Minibinder edits against a Parcubacteria RNA 2',3'-cyclic phosphodiesterase

Target sequence: MRYHNAKITKRHRPRVHRRVWGAPKGPARRVFIGIRLDNDVAETLTELQEGLPPIPMRRVPKADLHLTLTPPWMEKDVAQAAKRLRDALERPFEFELKFRRLRFGPDPADPFLIWVTCEASKELIELKNRLLKAFAKKEKERVPFTPHVTIARLRGSFSDSFREHHLRKVIPLTMTVSAVELMASPHQGGAGYETLKRVRLHREDETPH

Starting binder sequence (78 residues): MEERLRELGFTLRRYPNNYIKLRALDNSVDIMAMELPDNRAFVYEAYDRRKDRGVAVDEEIPLPPTLEDLDEIIARLR

Folding the sequences together gives this model.
Amino acid sequence: MRYHNAKITKRHRPRVHRRVWGAPKGPARRVFIGIRLDNDVAETLTELQEGLPPIPMRRVPKADLHLTLTPPWMEKDVAQAAKRLRDALERPFEFELKFRRLRFGPDPADPFLIWVTCEASKELIELKNRLLKAFAKKEKERVPFTPHVTIARLRGSFSDSFREHHLRKVIPLTMTVSAVELMASPHQGGAGYETLKRVRLHREDETPH
Amino acid sequence: MEERLRELGFTLRRYPNNYIKLRALDNSVDIMAMELPDNRAFVYEAYDRRKDRGVAVDEEIPLPPTLEDLDEIIARLR
């Protein structure tokens, strides 16, 4: 009872719940850095969603499909973050993102996602590490990087029956990573991830002329 | 951390790619999050296992959370 809420002693000011709902927070945005999919790739992943087994799930909308490069954080200065992103990406070139398999994840023994894994190429790993360094971000320990695109979030309890659905389909897709984005979580009542800054990577063009 | 969470009525499961799940000991609720540096987590969803119904949260909380944090998240399911 009493421990449900801090209503016991903190007298005061406006109710904390009002601040959680609509009270102004600082200018901070919930952001992360990621790669959006080309339209044809996103469409193919949407088609995969339609063929998923009859397990309760929430499918990720086509426009929200992405590969996450950094964990999210609260950003107070979006303009500075956008500049930092551009500066961090002065050198990297475009590279290929290779999709691998449609699987239950993050742990196939106890999943709560369905995702398509990608090859952790040298270029992708270097890009991720460059971004973590540029934003002074650390990840908890040196967890192996498994690049992926989440296409559905599972609901309901799982019994061993999910193992009968064998989500191990090879996905022979390749996409050129031509841009990296600073993305924001939806605002209250909003929909979809917002692009705050998109930075193009360099093309391996032939010498001009 | 795991000990404190059990005192709060939850277990912690860690997954690859910094995903975590907090599960109520009575199996009534799952809280899905991404573990962040400095003992924090970004909770993106809470799920009522009895009603088979989820809600987006999209909030950063300490890890382990306070009882108030958990109560507020759970209240969104009611």
């Amino acid at each position: 009872m009493r421990y449900h809420n801090a209503k016991i002693t903190k007298r005061h000011r406006p109710r904390v719940h009002r601040r959680v709902w609509g009270a102004p927070k600082g200018p901070a945005r919930r952001v992360f850095i990621g790669i959006r999919l080309d339209n044809d790739v996103a469409e193919t992943l949407t088609e995969l969603q339609e063929g998923l087994p009859p397990i309760p799930m929430r499918r990720v909308p086509k426009a929200d499909l992405h590969l996450t490069l950094t964990p999210p954080w609260m950003e107070k200065d979006v303009a500075q973050a956008a500049k930092r992103l551009r500066d961090a990406l002065e050198r990297p070139f475009e590279f290929e993102l290779k999709f691998r398999r449609l699987r239950f994840g993050p742990d196939p023994a106890d999943p709560f996602l369905i995702w398509v894994t990608c090859e952790a190429s040298k270029e992708l790993i270097e890009l991720k590490n460059r971004l973590l360094k540029a934003f002074a971000k650390k990840e908890k320990e040196r967890v192996p990087f498994t690049p992926h695109v989440t296409i559905a979030r599972l609901r309901g309890s799982f019994s061993d029956s999910f193992r009968e659905h064998h989500l191990r389909k090879v996905i022979p897709l390749t996409m050129t990573v031509s841009a990296v984005e600073l993305m924001a979580s939806p605002h209250q009542g909003g929909a979809g991830y917002e692009t705050l800054k998109r930075v193009r990577l360099h093309r391996e063009d032939e010498t001009p002329h | 951390m795991e000990e404190r969470l059990r005192e709060l009525g939850f277990t912690l499961r860690r997954y690859p790619n910094n995903y975590i799940k907090l599960r109520a000991l009575d199996n009534s609720v799952d809280i899905m999050a991404m573990e962040l540096p400095d003992n924090r987590a970004f909770v993106y969803e809470a799920y009522d296992r009895r009603k088979d119904r989820g809600v987006a949260v999209d909030e950063e909380i300490p890890l382990p959370p306070t009882l108030e944090d958990l109560d507020e998240i759970i209240a969104r399911l009611r």

The target was an RNA 2',3'-cyclic phosphodiesterase from the Parcubacteria group. The site included a largely hydrophobic patch formed by its Pro106, Phe112, Leu113 and His148, beside the acidic Asp107 and Asp110. The target also offered a loop bearing Pro71 and Pro72, and several basic residues, including Arg30, Lys140 and Arg153. The binder met this surface with its strands and connecting loops. All structures and outcomes here were computed, and none was confirmed by experiment.

The first design carried I20V+D52A, and predicted affinity fell relative to the starting binder. Binder Ile20 had only grazed target Phe112, as Asp52 had grazed target Pro56 and Arg155. The variant could not be placed reliably on the target, and such marginal contacts did not explain why.

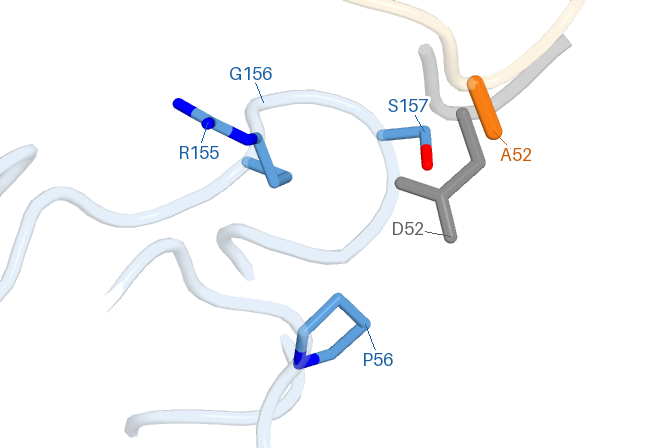
D52A beside target Pro56, Arg155 and Ser157, with the old side chain gray, the new one orange and target residues blue. Throughout, dashed lines are the polar contacts of just the one model drawn; the text goes by what most predictions agree on, which may be fewer bonds.

R13L+D58G+E60Y+E68D reduced predicted binding. Binder Arg13 had formed salt bridges with target Asp107 and Asp110, which leucine cannot make. Binder Asp58 had hydrogen-bonded through its backbone to target Arg30, while binder Glu60 lay at the fringe of the interface and Glu68 outside it. No dependable complex emerged. Lost charge pairing and a flexible glycine within a strand were both plausible causes.

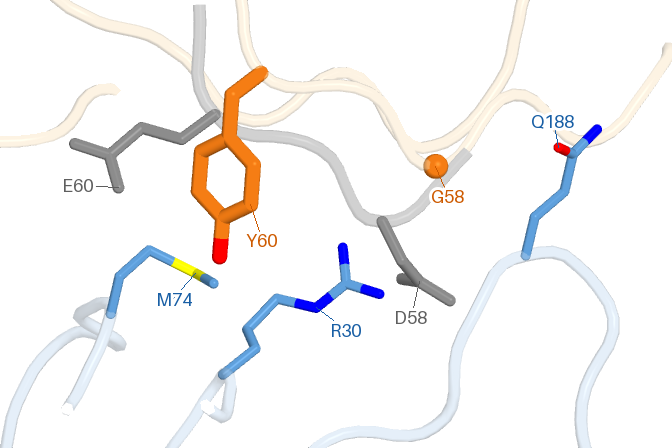
E60Y and D58G with target Arg30, Met74 and Gln188.

Y19P+Y47W was predicted to be strongly deleterious. Binder Tyr19 had rested against target Pro106, Phe112, Leu113 and His148, hydrogen-bonding to the histidine, and binder Tyr47 had lain along target Arg155 and Gly156. Proline lacks both the aromatic ring and the backbone NH that strands use for pairing, so it may have disturbed fold and interface together. The variant's placement was uncertain, however, and the bulkier tryptophan could have contributed.

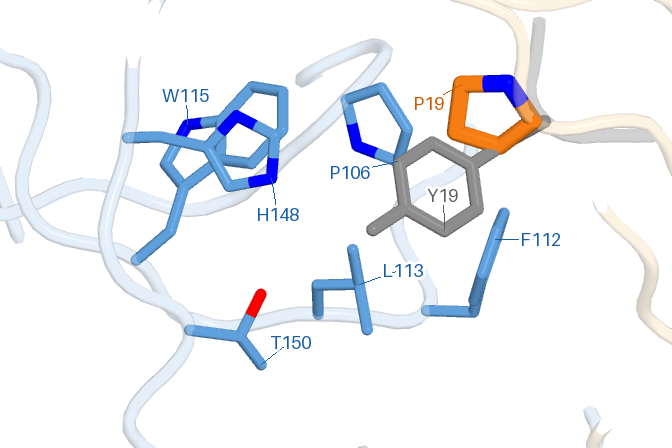
Y19P with target Pro106, Phe112, Leu113 and His148.

With N17W+E68M, the binder was less likely to bind, by the model, and had no well-defined position. Its loop residue Asn17 had hydrogen-bonded to target His148 and the backbone of Thr146. Tryptophan probably could not reproduce the bonds of that small amide, although the edit at binder Glu68, a helix residue without lasting target contact, was not tested separately.

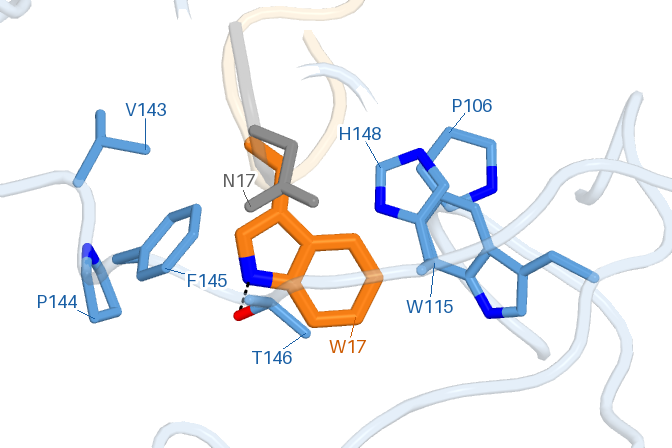
N17W near target Phe145, Thr146 and His148.

With Y19I+E35A, predicted affinity fell. Isoleucine kept binder position 19 hydrophobic but gave up the ring and the hydrogen bond to target His148, while alanine removed the acid that had paired with target Lys140. Either loss could have mattered, and there was no trustworthy structure to distinguish them.

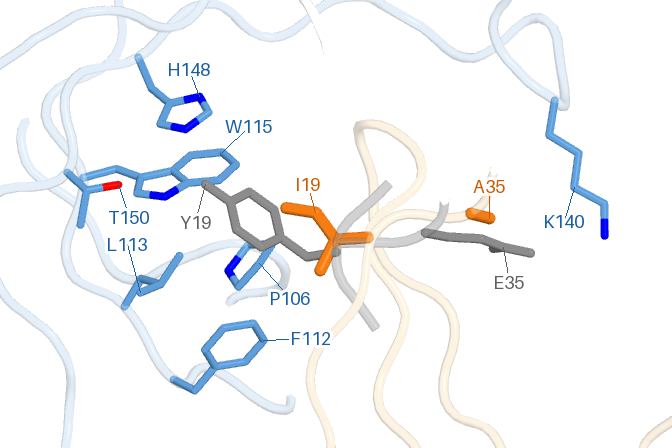
Y19I and E35A with target Phe112, Lys140 and His148.

F42I+E45N greatly improved predicted binding, and this variant replaced the starting binder as the working design. Binder Phe42 had leaned on target Arg30 and Pro72, whereas Ile42 only brushed Pro72. On the same strand, Glu45 had hardly engaged the nearby target arginines, but Asn45 hydrogen-bonded to target Arg58 and the backbone of Leu154. The binder also shifted, bringing its Tyr19 against target Trp115 and its Asp58 into a salt bridge with target Arg58. In exchange, binder Tyr15, Pro16 and Met34 gave up contacts, and binder Arg40 approached the like-charged target Arg30. A smaller side chain and an amide able to both donate and accept hydrogen bonds may together have allowed a better seating.

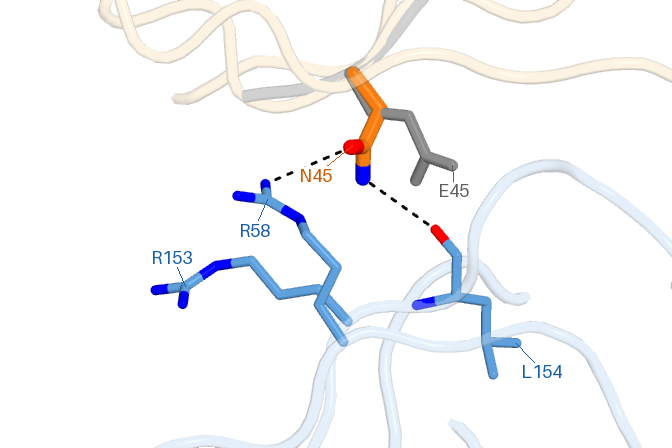
E45N with target Arg58, Arg153 and Leu154, with the old binder laid onto the new pose.

Applied to this working design, D58E+E60R sharply lowered predicted affinity and left the binding mode unresolved. Binder Asp58 and Glu60 had formed salt bridges with target Arg58 and Arg30, respectively. One edit lengthened an acid and the other reversed a charge, which suggested that this basic part of the target favored acids of the appropriate reach.

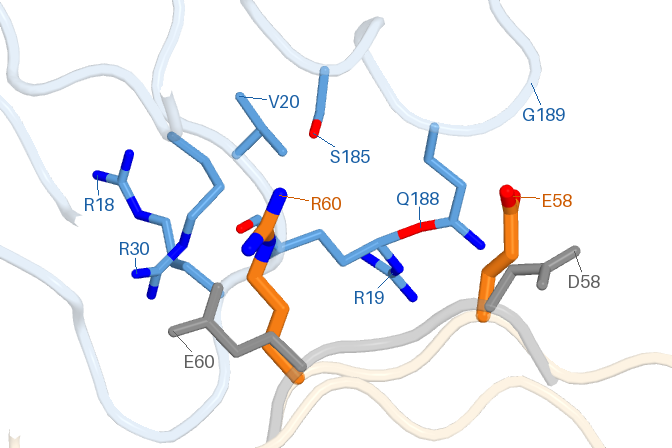
D58E and E60R with target Arg18, Arg19 and Arg30, with the variant superposed on the earlier design's pose.

R14Y+P37L made the binder far less likely to bind, by the model. Binder Arg14 had sat near the like-charged target Lys140, and binder Pro37 had only skimmed target Pro71 and Pro72. Neither contact looked valuable, and without a reliable complex the result went unexplained.

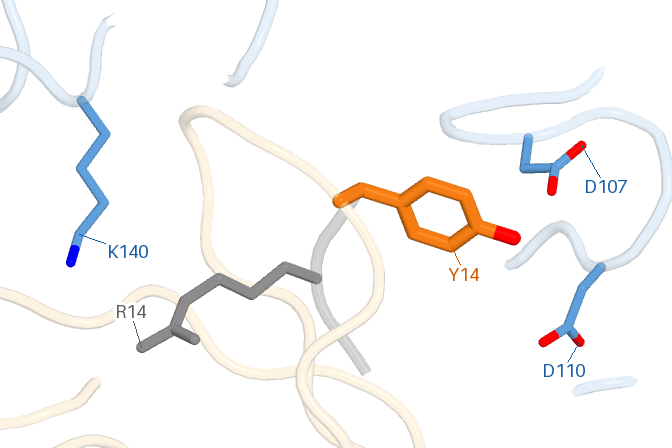
R14Y with target Asp107, Asp110 and Lys140, shown in the earlier design's pose.

With P16Y+Y19K+K21N+Y47D, predicted binding was greatly reduced. The binder adopted a different orientation, in which its Lys19 paired with target Asp110, whereas Tyr19 had covered target Pro106, Phe112, Leu113 and Trp115. Binder positions 16, 21 and 47 made no lasting contact, losing Lys21's salt bridge to target Asp110 and Tyr47's packing against target Gly156. The new charge pair apparently could not compensate.

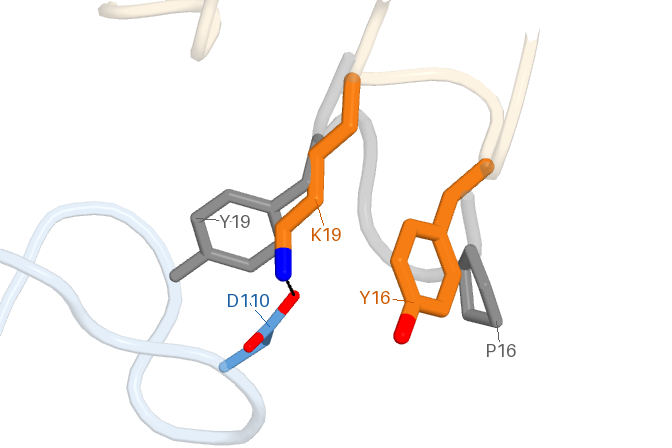
Y19K and P16Y with target Asp110, with the old binder superposed on the new pose.

N18M+Y19Q+A33I+D52I caused a large fall in predicted affinity, with no convincing placement. Binder Asn18, Ala33 and Asp52 had made little or no target contact, so the clearest loss was the Tyr19 ring on the hydrophobic patch. Glutamine is polar and flexible and probably covered that surface poorly, though the other edits may have added to the cost.

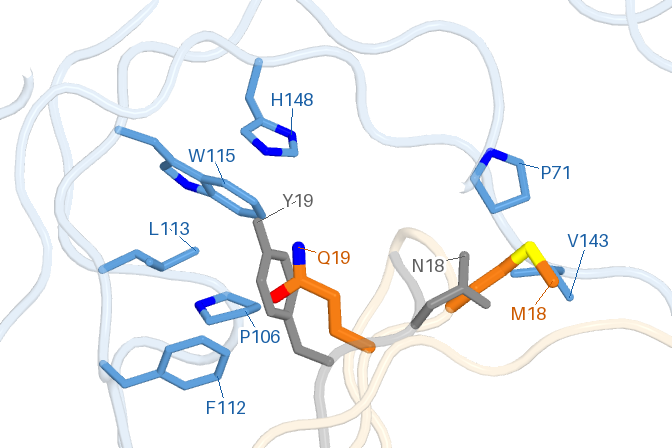
Y19Q and N18M with target Pro71, Pro106, Phe112 and Trp115.

P37L+Y44F+L67R+E72R was predicted to be strongly beneficial and became the working design. Where binder Pro37 had scarcely reached the target, Leu37 nestled against target Pro71, Trp73 and Lys137 and made a backbone-to-backbone hydrogen bond with Pro72. Leucine offers a longer hydrophobic side chain and the backbone NH that proline lacks. Binder Phe44 kept the tyrosine's packing against target Arg153 and its backbone bond to target Arg58, and the new helix arginines stayed clear of the interface. Binder Asn18 and Tyr47 gained packing against target Pro71 and Ser157, respectively. Leu37 showed the most visible change, but it was not isolated, and the same edit had fared badly alongside R14Y.

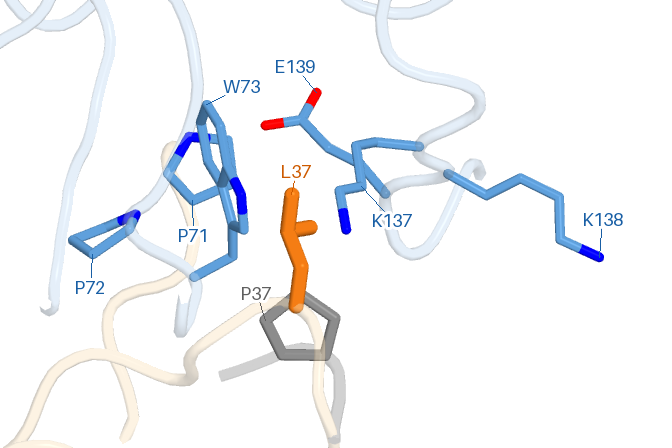
P37L with target Pro71, Pro72, Trp73 and Lys137.

Against the new working design, N17F+R23K+D38S+R40L greatly reduced predicted binding and gave no settled complex. Phenylalanine removed the amide with which binder Asn17 had engaged target Thr146 and His148. Binder Asp38 had hydrogen-bonded to the backbone of target Met74, while binder Arg23 and Arg40 had made little or no contact. As with tryptophan, a large ring seemed ill suited to position 17.

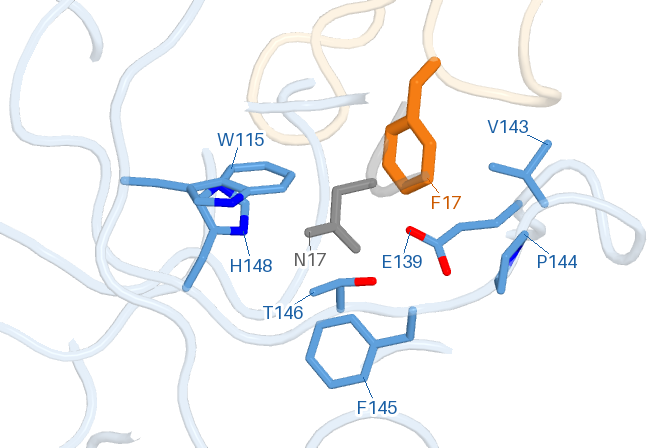
N17F with target Phe145, Thr146 and His148, shown in the earlier design's pose.

After Y15A+E35T+D38E+F44V, predicted affinity fell steeply. Binder Tyr15 had contacted target Pro106, Asp107 and Phe112 and hydrogen-bonded to Asp110, but Ala15 retained only Pro106. Binder Val44 scarcely reached target Arg153, and Thr35 remained peripheral. Binder Glu38 traded the bond to target Met74 for a salt bridge with target Lys137. Despite some new packing elsewhere, binder Tyr19 and Asn45 lost their hydrogen bonds to target His148 and Arg58, respectively. Removing both aromatic rings may have loosened the wider interface.

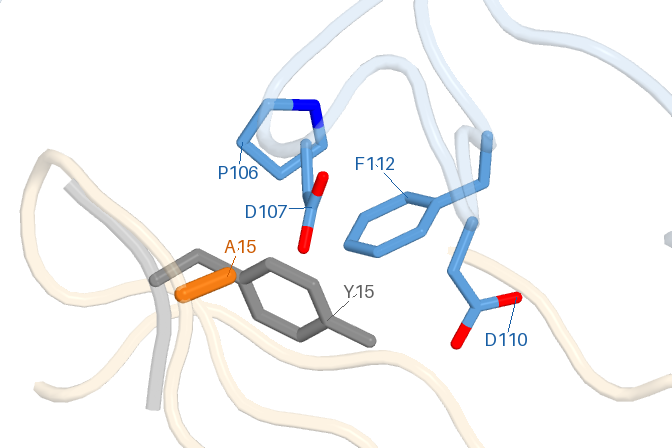
Y15A with target Pro106, Asp107, Asp110 and Phe112.

M32Y+M34I+L36Y+E60F was predicted to be highly deleterious. Binder Met32 had rested on target Phe112, Met34 on target Pro72, and Leu36 on target Arg30 and Pro72. Rigid or branched replacements may have fitted these spaces poorly, and Phe60 could not keep the salt bridge to target Arg30. The modelled complex was too uncertain to check either idea.

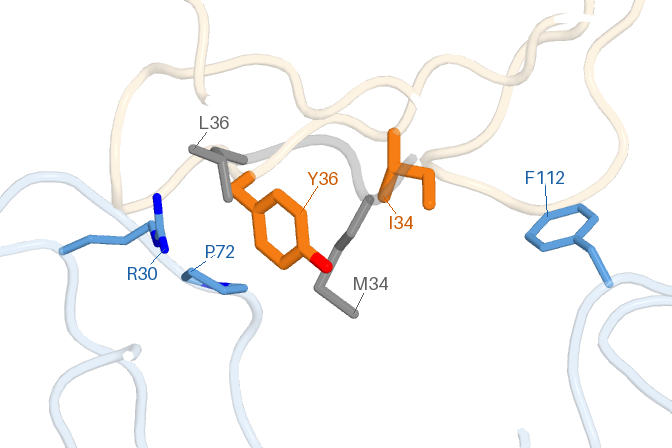
L36Y and M34I with target Arg30, Pro72 and Phe112, with the variant laid onto the earlier design's pose.

R14Y+I20M left the binder less likely to bind, by the model. Binder Tyr14 removed the positive charge near target Lys140 and both packed against and hydrogen-bonded to target Arg142. Binder Met20, like isoleucine, only grazed target Phe112. Binder Glu35 gained a salt bridge with target Arg142 and binder Asp38 met target Trp73, but binder Tyr19 lost its hydrogen bond to target His148. That loss may have outweighed the gains, though the contacts gave no clear answer.

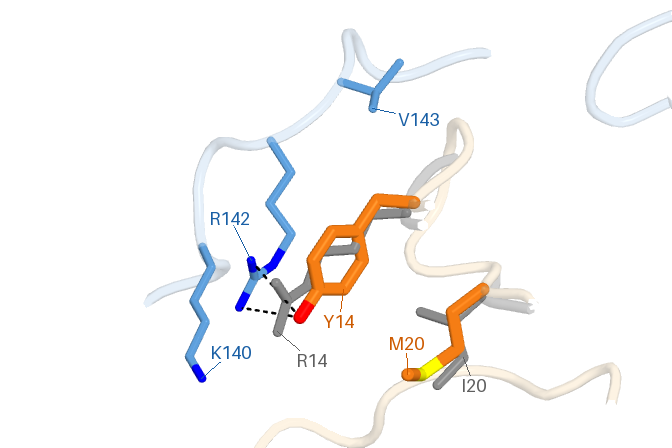
R14Y and I20M with target Lys140, Arg142 and Val143.

With N17F+Y19E+L37V+D38N, predicted affinity fell a long way and the binder could not be positioned with confidence. The edits removed the amide of binder Asn17, put a charge where Tyr19 had covered the hydrophobic patch, shortened Leu37 beside target Trp73 and neutralized Asp38 beside target Met74. Any of these could have contributed.

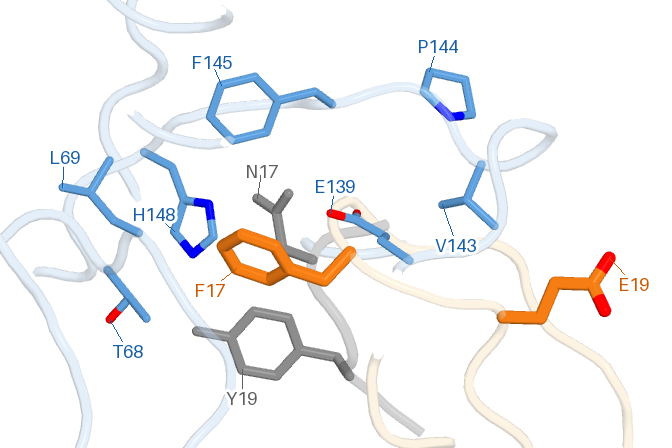
N17F and Y19E with target Glu139, Val143, Phe145 and His148.

The best design overall was the one carrying F42I+E45N and then P37L+Y44F+L67R+E72R, with predicted binding far better than that of the starting binder.

Final sequence: MEERLRELGFTLRRYPNNYIKLRALDNSVDIMAMELLDNRAIVFNAYDRRKDRGVAVDEEIPLPPTREDLDRIIARLR

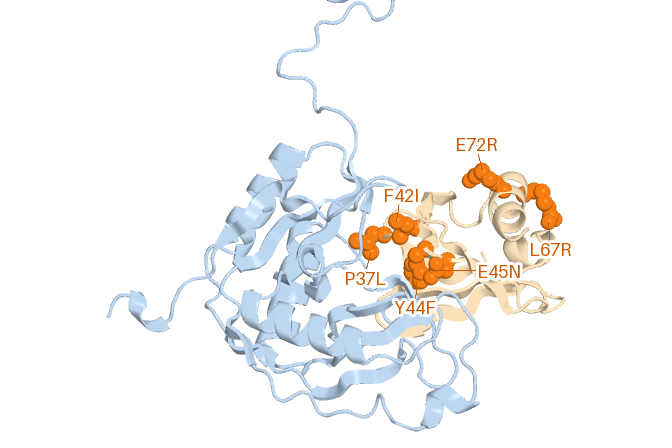
The whole final complex, with the target pale blue, the binder pale orange and side chains that differ from the start as orange spheres.

The predictions favored a binder with tyrosines at 15 and 19 over target Pro106 and Phe112, a small amide at 17 facing target Thr146 and His148, and basic residues at 13 and 21 by the acidic loop around target Asp110. They favored leucine at 37 against target Pro71 and Trp73, aliphatic side chains at 32, 34, 36 and 42, aromatic rings at 44 and 47, and asparagine at 45 bonding to target Arg58 and Leu154. Binder Asp58 and Glu60 suited target Arg58 and Arg30. The predictions argued against replacing binder Tyr19, putting a large ring at 17, shrinking the rings at 15 and 44, or removing the acid at 60. Because every design combined edits, each of these preferences remained an inference.